An antibody Fv against a Pasteurellaceae glutaredoxin-related protein

The starting design is an antibody Fv that sits against a mostly helical face of a glutaredoxin-related protein from Pasteurellaceae.

Target sequence: MKPIVYFAPWCPDTAPFFAELERLHADVEKVDMVGNPAGLKAFLKLRDNHPAFESVKQNGYIGIPALLLDNGDVVLDKDQLAAIFNK

Starting design: VH: EVQLVESGAEVKKPGSSVKVSCKASGDTSSYDIYSWVRQAPGQGLEWMGGISQFFRFANYAQKFQGRVTITADESTSTAYMELSSLRSEDTAVYYCARVSFMDLDDGDFTLAMDVWGQGTTVTVSS VL: QSALTQPASVSGSLGQSVTISCTGSSSDGRGFRYLSWYQQHPGKAPNLMIYDTNRASGVSNRFSGSKSGNTASLTISGLQAEDEADYYCSSFTNILSAVFGGGTKLTVL

Backbone model:
């Protein structure tokens, strides 16, 4: 399964996150949650049930962009992307 | 389970602004999405815009772009619609509605306005 | 955003069936996504009747919805006097973008 990045275009973290993915030539599915209600529904279910979101929820953040890996891990920090995609 | 109560009727002069409130009560969620829909006398329903509380982002029908502002205050579960530069043709009933993800029998979903406010009559006259 | 076309009026006698159409403006058959139907009695707020092709909670089984390609239909069987109302279809293109059809006035004869 291709990794999935959930995002909103106006979020200030979106551009830097995608710039890093592009620099790494990462092959990911991009889901704009406003334009894709199915993607939003899937993201909310993930956010409500995945431990990676505990800190962002406690701090009042949405937690996007969010990269869901095939193994079920979630990456919220663009500085971790190199370790995943530089194999 | 969710009820929407709108602010009372308003009489306005041309060139002024109106701000209508929509208070949600019951099993509300920070994921709720709200639409504003108006209906001029003897006319159909016209979608004006909507807001996602989760994203704190609003979008508007092109016809109203530049005159309408939709906001929400999550702490009070209240959405607001403000329409500026009022004209006589803005005389209408203004509804708020909650937009929900509705589960379908086949395991898919759709979107629908499942809960409506009672409507706010705005009359624009000199 | 696509326009939705409904007939301005339909009529039927008590006990008959009527069908109200809703047609999207897209020529490629992708016309609507996230379709719903609303009933509105005079002086009252609209009320959700059908979402996609499913009945909303509490809606009589005399109401049914269907869709094919670029056209959706609301069918009301066994017409009753209280069915006399305005009926609207609506479509969402995303969570923050919707349109309504022009509405159909149903008269029960």
């Amino acid at each position: 399964m291709k990794p999935i990045v959930y995002f909103a275009p106006w979020c200030p973290d979106t551009a830097p996150f995608f710039a890093e993915l592009e620099r790494l030539h990462a092959d990911v599915e991009k889901v704009d949650m406003v334009g894709n209600p199915a993607g939003l529904k899937a993201f909310l279910k993930l956010r409500d049930n995945h431990p990676a979101f505990e800190s962002v929820k406690q701090n009042g953040y949405i937690g996007i962009p969010a990269l869901l890996l095939d193994n079920g891990d979630v990456v919220l920090d663009k500085d971790q992307l190199a370790a995943i995609f530089n194999k | 389970e969710v009820q929407l109560v709108e602010s009372g009727a308003e009489v306005k002069k041309p060139g002024s602004s109106v701000k209508v409130s929509c208070k949600a009560s019951g099993d509300t969620s920070s994921y709720d999405i709200y639409s504003w829909v108006r209906q001029a006398p003897g006319q159909g329903l016209e979608w004006m815009g909507g807001i996602s509380q989760f994203f704190r982002f609003a979008n508007y029908a092109q016809k109203f772009q530049g005159r309408v502002t939709i906001t929400a205050d999550e702490s009070t579960s209240t959405a607001y619609m403000e329409l500026s530069s009022l004209r006589s043709e803005d005389t209408a009933v203004y509804y708020c509605a909650r937009v929900s993800f509705m589960d379908l029998d086949d395991g898919d979903f759709t979107l629908a306005m499942d809960v409506w406010g009672q409507g706010t009559t705005v009359t624009v006259s000199s | 955003q696509s326009a939705l076309t409904q007939p301005a009026s339909v009529s039927g006698s008590l006990g008959q069936s009527v069908t109200i159409s809703c047609t999207g403006s897209s020529s490629d058959g992708r016309g609507f996504r996230y379709l719903s139907w609303y009933q509105q009695h005079p002086g009252k707020a609209p009320n959700l009747m059908i979402y996609d092709t499913n009945r909303a909670s509490g809606v009589s089984n005399r109401f049914s919805g269907s869709k094919s390609g670029n056209t959706a239909s609301l069918t009301i069987s066994g017409l009753q006097a209280e069915d006399e109302a305005d009926y609207y279809c609506s479509s969402f293109t995303n969570i923050l973008s919707a349109v309504f059809g022009g509405g159909t006035k149903l008269t029960v004869l």

Binder residues are marked heavy or light, and unmarked residues are the target's. Numbering runs sequentially along each chain, not by an antibody scheme.

In CDR-H2, heavy F54, F55 and F57 cover a largely nonpolar patch running from helical L40, F43 and L44 to the loop residues W10 and I62. CDR-H3 and the light chain gather around P37. Heavy Y31 hydrogen-bonds to D48, and heavy D103 forms a salt bridge with K41.

All structures and binding effects here are computed, not measured. Each design is built on and compared with the reference, meaning the best design so far, initially the starting one.

1. Heavy F57 rests against W10, and light N94 against V34 and G35. Is a design with heavy F57K and light N94T an improvement over the reference? Yes, a predicted improvement, and it becomes the reference. Heavy K57 still meets W10, while light T94 touches only G35. Lysine may suit the tryptophan by offering both a hydrocarbon stem and a positive charge to its ring, but this comparison cannot separate the two substitutions.

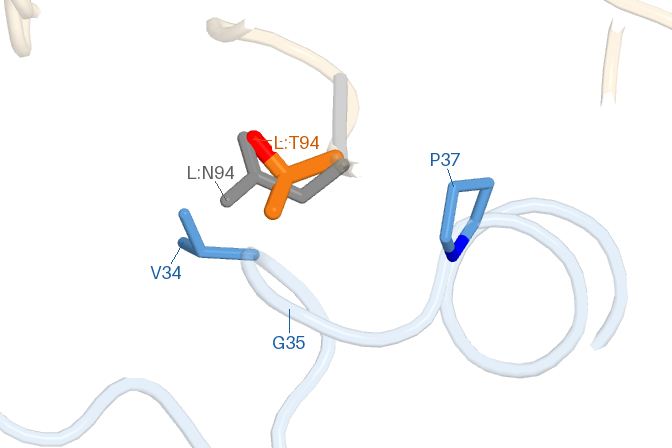
Light N94T is shown near target V34, G35 and P37, with the old side chain gray, the new one orange and target residues blue. Here and below, any dashes link polar atoms that lie close in one sampled model; the discussion ignores those that don't recur across predictions.

2. Heavy F109, in CDR-H3, lies against P37, A38 and K41. Is binding enhanced by heavy F109T? Yes, predicted binding is greatly enhanced, and the substitution is carried forward. Threonine keeps P37 and A38 but leaves K41, as does heavy F101. Heavy F55 trades V34 for I62, light T94 moves from G35 to V34, and light Y34 gains a hydrogen bond to the G35 backbone. A smaller side chain probably lets the whole Fv settle better against the helix.

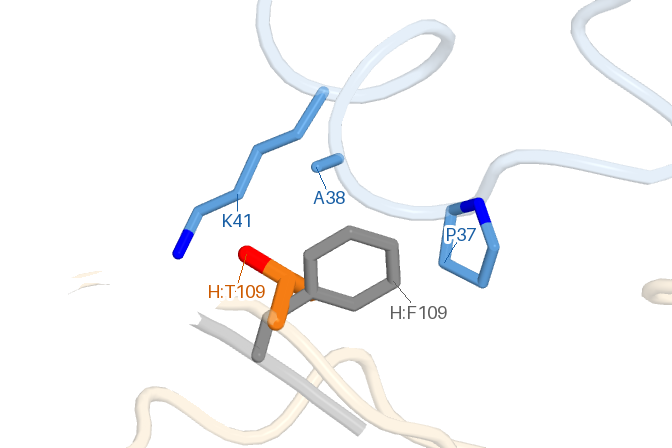
Heavy F109T is shown with target P37, A38 and K41, the old binder laid onto the new pose.

3. Heavy F54 nestles among F43, L44, R47 and I62. Would heavy F54M be expected to bind less well than the reference? Yes, much weaker binding is predicted. Methionine holds L44 and I62 but loses F43 and R47. A new hydrogen bond from heavy Y31 to R47 and a contact between heavy F55 and I64 do not compensate. The site seems to want a broad, rigid ring that a thin, flexible chain cannot imitate.

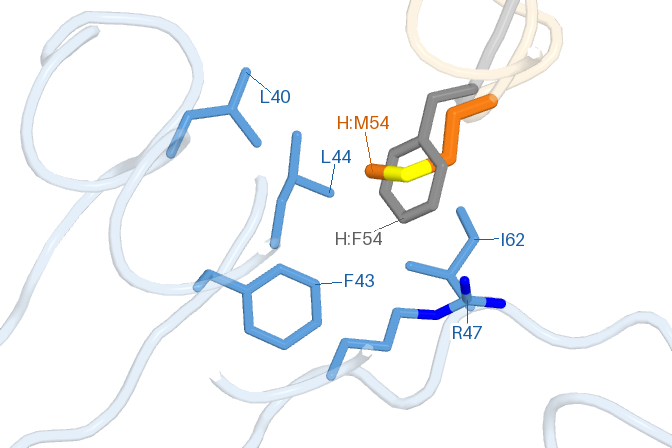
Heavy F54M is shown among target L40, F43, L44, R47 and I62.

4. Heavy D103 pairs with K41, and light T94, in CDR-L3, touches V34. Do heavy D103W and light T94F push affinity up or down? Sharply down, by prediction. The model finds no reliable placement for this design, so its contacts cannot be read. Tryptophan cannot form the salt bridge, and either large ring might crowd the interface, but their shares of the loss are unknown.

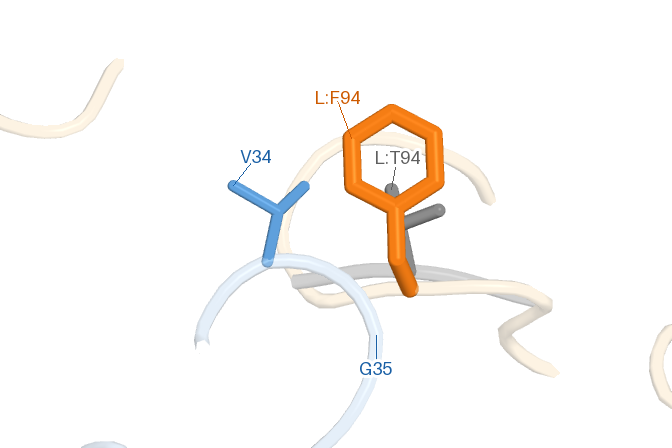
Light T94F is shown near target V34 and G35, the variant laid onto the earlier design's pose.

5. Heavy L111, in CDR-H3, leans on P37, while light L96, in CDR-L3, only grazes W10. Is a design with heavy L111F and light L96R an improvement over the reference? No, it is predicted to be a large step backward, and its bound arrangement is uncertain. Extra bulk beside the proline or a charge brought into nonpolar surroundings could be responsible, though there are no dependable contacts to check.

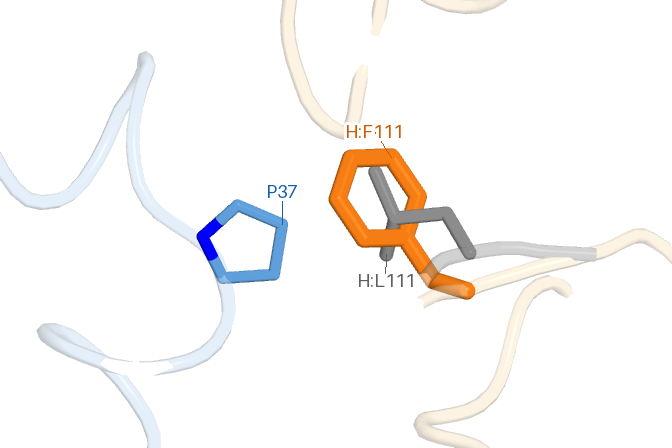
Heavy L111F is shown beside target P37, the variant laid onto the earlier design's pose.

6. Light Y34, in CDR-L1, touches P37 and hydrogen-bonds to the G35 backbone, and light T94 meets V34. Is binding enhanced by light Y34L with light T94L? No, computed binding is greatly diminished. The leucines keep P37 and V34, and heavy F101 regains K41, but the hydrogen bond is gone. Losing the tyrosine's ring and hydroxyl may matter, as may the larger side chain at light 94.

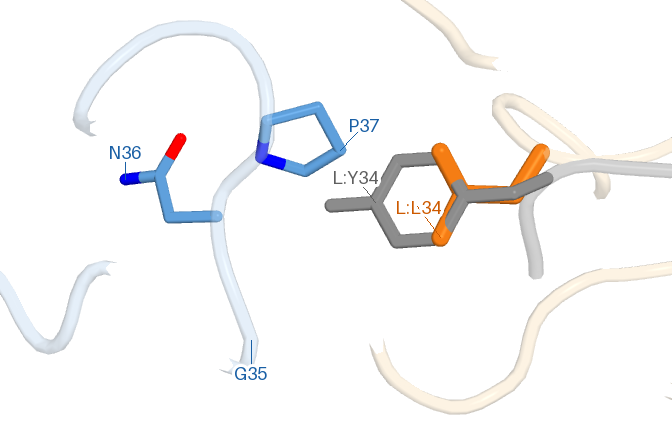
Light Y34L is shown with target G35, N36 and P37.

7. Heavy K57 lies against W10. Would heavy K57H be expected to bind less well than the reference? No, comparable binding is predicted, and the reference keeps its lysine. Histidine also meets W10, while heavy F55 shifts from I62 to I64 and heavy Y31 loses its packing against D48. The tryptophan apparently accepts a small polar ring about as readily as a lysine.

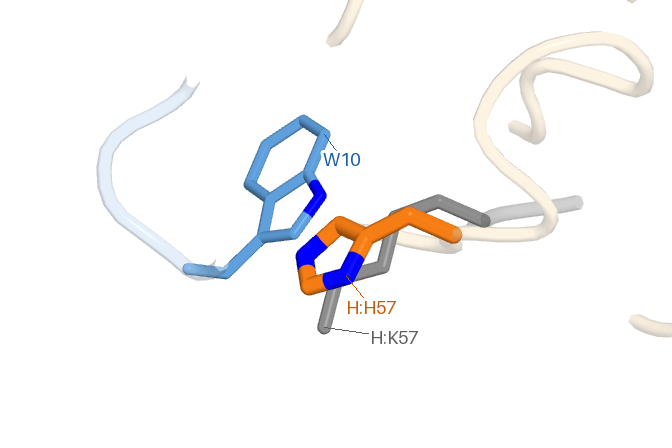
Heavy K57H is shown beside target W10.

8. Light T94 contacts V34. Does light T94N, which restores the starting residue, push affinity up or down? Neither direction, the prediction suggests, so threonine stays. Asparagine touches V34 too, and either small polar side chain seems adequate. This hints that heavy F57K drives the gain in design 1, although the surroundings have since changed.

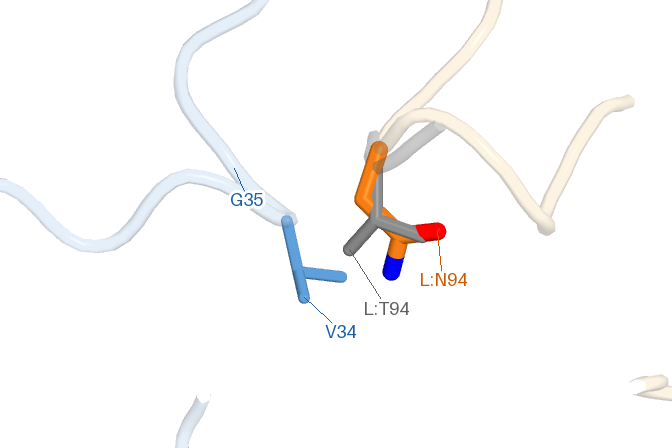
Light T94N is shown with target V34 and G35.

9. Heavy F55 sits among W10, M33, L40 and I62, while light Y34 engages P37 and the G35 backbone. Is a design with heavy F55N and light Y34N an improvement over the reference? No, the prediction is a long step backward, with no trustworthy pose. Short, polar asparagine probably cannot cover the nonpolar surfaces these rings occupy, though either substitution could account for most of the loss.

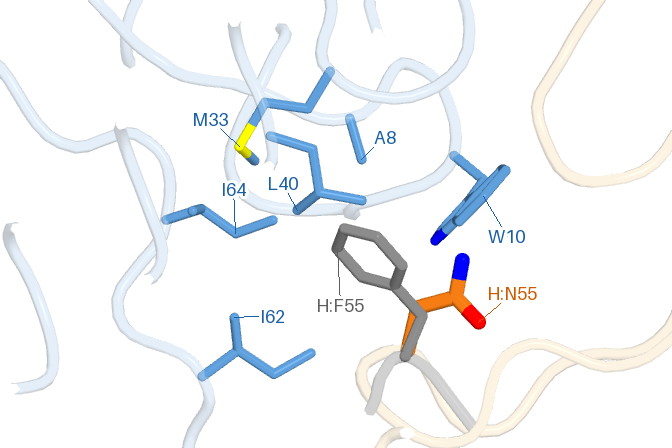
Heavy F55N is shown among target W10, M33, L40 and I62, the variant laid onto the earlier design's pose.

10. In CDR-H3, heavy F101 covers P37 and L40, and heavy T109 touches P37 and A38. Is binding enhanced by heavy F101L with heavy T109L? No, modelled binding is much diminished. Both leucines keep those contacts and add K41. Light T94 regains G35, heavy F55 loses I62, and light Y34 loses its hydrogen bond. Much of the rearrangement in design 2 is thus reversed, which casts suspicion on bulk at heavy 109 without isolating it.

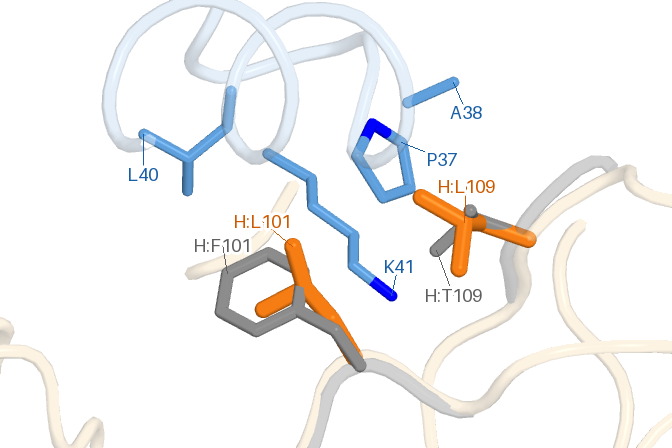
Heavy F101L and T109L are shown with target P37, A38, L40 and K41.

11. Heavy Y31, in CDR-H1, rests on L44 and hydrogen-bonds to D48, while heavy F54 spans F43, L44, R47 and I62. Would heavy Y31L with heavy F54L be expected to bind less well than the reference? Yes, weaker binding is predicted. Both leucines settle on L40 and L44, light I95 loses L40, and heavy F101 and T109 pick up K41. The shorter side chains seem unable to reach as far along the helix as R47 and D48.

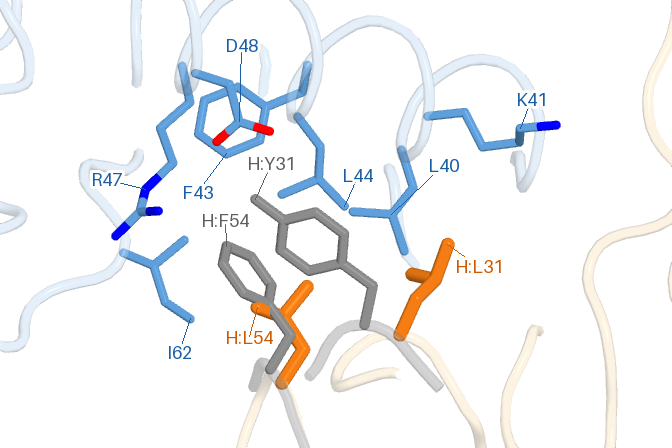
Heavy Y31L and F54L are shown with target L40, F43, L44, R47, D48 and I62.

12. The reference still has heavy Y31 against L44 and D48. Does heavy Y31P push affinity up or down? Down, according to the model. Proline makes no lasting contact with the target, although heavy F54 adds L40. The likely cost is the tyrosine's packing and hydrogen bond, and proline may also constrain the loop.

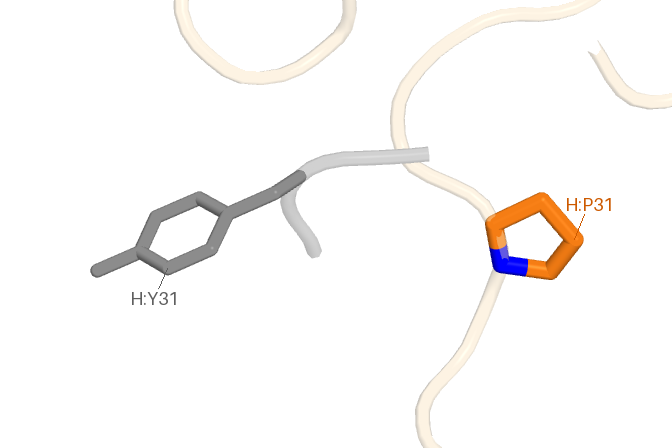
Heavy Y31P is shown with the old binder laid onto the new pose and no target residue close enough to draw.

13. Heavy K57 meets W10, and heavy F101 covers P37 and L40. Is a design with heavy K57H and heavy F101L an improvement over the reference? Yes, a computed improvement, and both substitutions are carried forward. Histidine keeps W10, and leucine reaches K41 as well as P37 and L40. Heavy F55 exchanges I62 for A8 and I64, heavy R56 hydrogen-bonds to the G60 backbone, and light Y34 gives up its bond to G35. Since heavy K57H alone changes little, the more pliable leucine probably supplies the gain, perhaps with the histidine's help. That also points to heavy T109L as the trouble in design 10.

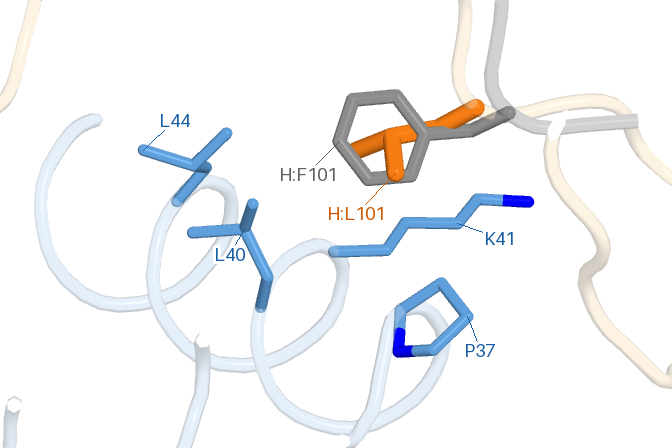
Heavy F101L is shown with target P37, L40, K41 and L44.

14. In the new reference, heavy Y31 still holds L44 and D48, and heavy F54 still spans F43, L44, R47 and I62. Is binding enhanced by heavy Y31L with heavy F54L in this setting? No, predicted binding is again diminished. Heavy L31 touches L40 and L44, while heavy L54 keeps only I62, which heavy F55 also regains. A loss in two settings suggests that this stretch of helix prefers at least one of the aromatic residues.

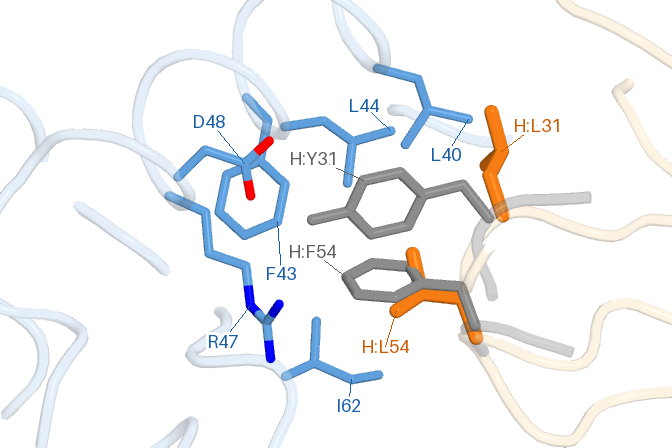
Heavy Y31L and F54L are shown among target L40, F43, L44, R47, D48 and I62.

15. Heavy L101 lies across P37, L40 and K41, and heavy D108, also in CDR-H3, just brushes A38. Would heavy L101D with heavy D108T be expected to bind less well than the reference? Yes, weaker binding is expected. Heavy D101 forms a salt bridge with K41 but leaves P37 and L40, and heavy T108 finds no steady partner. Packing is also lost between heavy Y31 and D48 and between light I95 and L40. The new charge pair probably fails to repay the lost nonpolar contact, though heavy D108T may contribute.

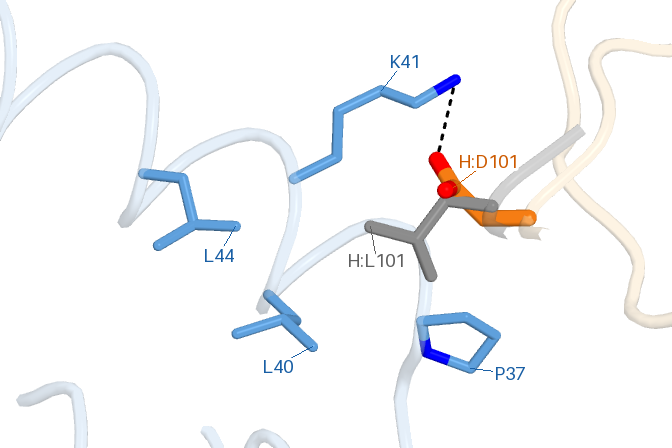
Heavy L101D is shown with target P37, L40, K41 and L44.

16. Heavy Y31 touches L44 and hydrogen-bonds to D48. Does heavy Y31R push affinity up or down? Neither, it seems from the prediction, so the reference stands. Arginine keeps L44 and forms a salt bridge with D48, and light Y34 recovers its bond to G35. However, the new positive charge lies close to R47, and repulsion may cancel the benefit.

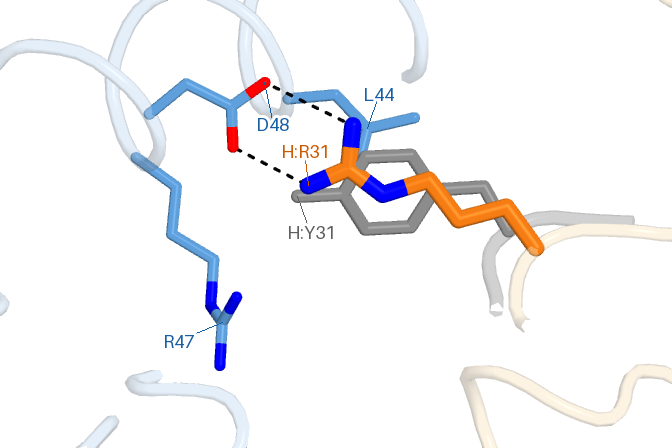
Heavy Y31R is shown with target L44, R47 and D48.

The best of the series is design 13, which is predicted to bind far better than the start and has a confidently modelled interface. It differs from the start by heavy F57H, F101L and F109T and light N94T.

Final design: VH: EVQLVESGAEVKKPGSSVKVSCKASGDTSSYDIYSWVRQAPGQGLEWMGGISQFFRHANYAQKFQGRVTITADESTSTAYMELSSLRSEDTAVYYCARVSLMDLDDGDTTLAMDVWGQGTTVTVSS VL: QSALTQPASVSGSLGQSVTISCTGSSSDGRGFRYLSWYQQHPGKAPNLMIYDTNRASGVSNRFSGSKSGNTASLTISGLQAEDEADYYCSSFTTILSAVFGGGTKLTVL

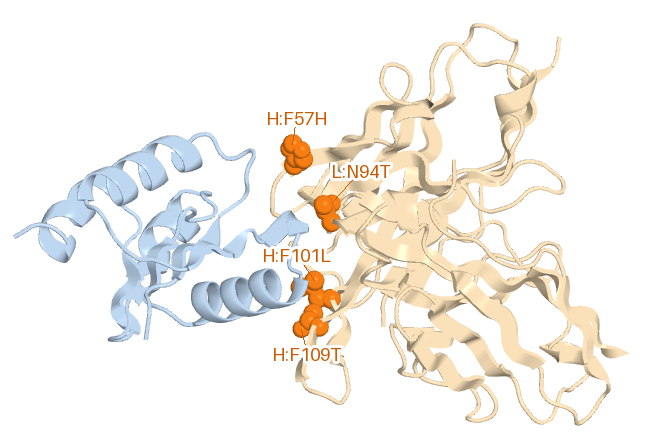
The whole final complex is shown with the target pale blue, the binder pale orange and the side chains that differ from the start as orange spheres.

For this target, the predictions favor an aromatic core in CDR-H2, with heavy F54 against F43, L44, R47 and I62, and heavy F55 among A8, W10, M33, L40 and I64. Beside W10, heavy 57 can be histidine or lysine. Around P37 they favor modest size in CDR-H3, with leucine at heavy 101 and 111 and, most clearly, a small threonine at heavy 109. The light chain completes the patch with light Y34 on P37, light I95 on V34 and L40, light L96 on W10, and a small polar residue at light 94.

At the polar edge, the favored design pairs heavy D103 with K41 and heavy R56 with the G60 backbone. Heavy 31 does best with a side chain that both covers L44 and bonds to D48, as tyrosine and arginine do. The predictions argue directly against methionine at heavy 54, proline at heavy 31 and phenylalanine at heavy 109. From paired substitutions, and so less certainly, they also discourage removing the rings at heavy 55 and light 34, adding bulk at heavy 103, heavy 111 or light 94, and trading nonpolar contact for charge at heavy 101 or light 96.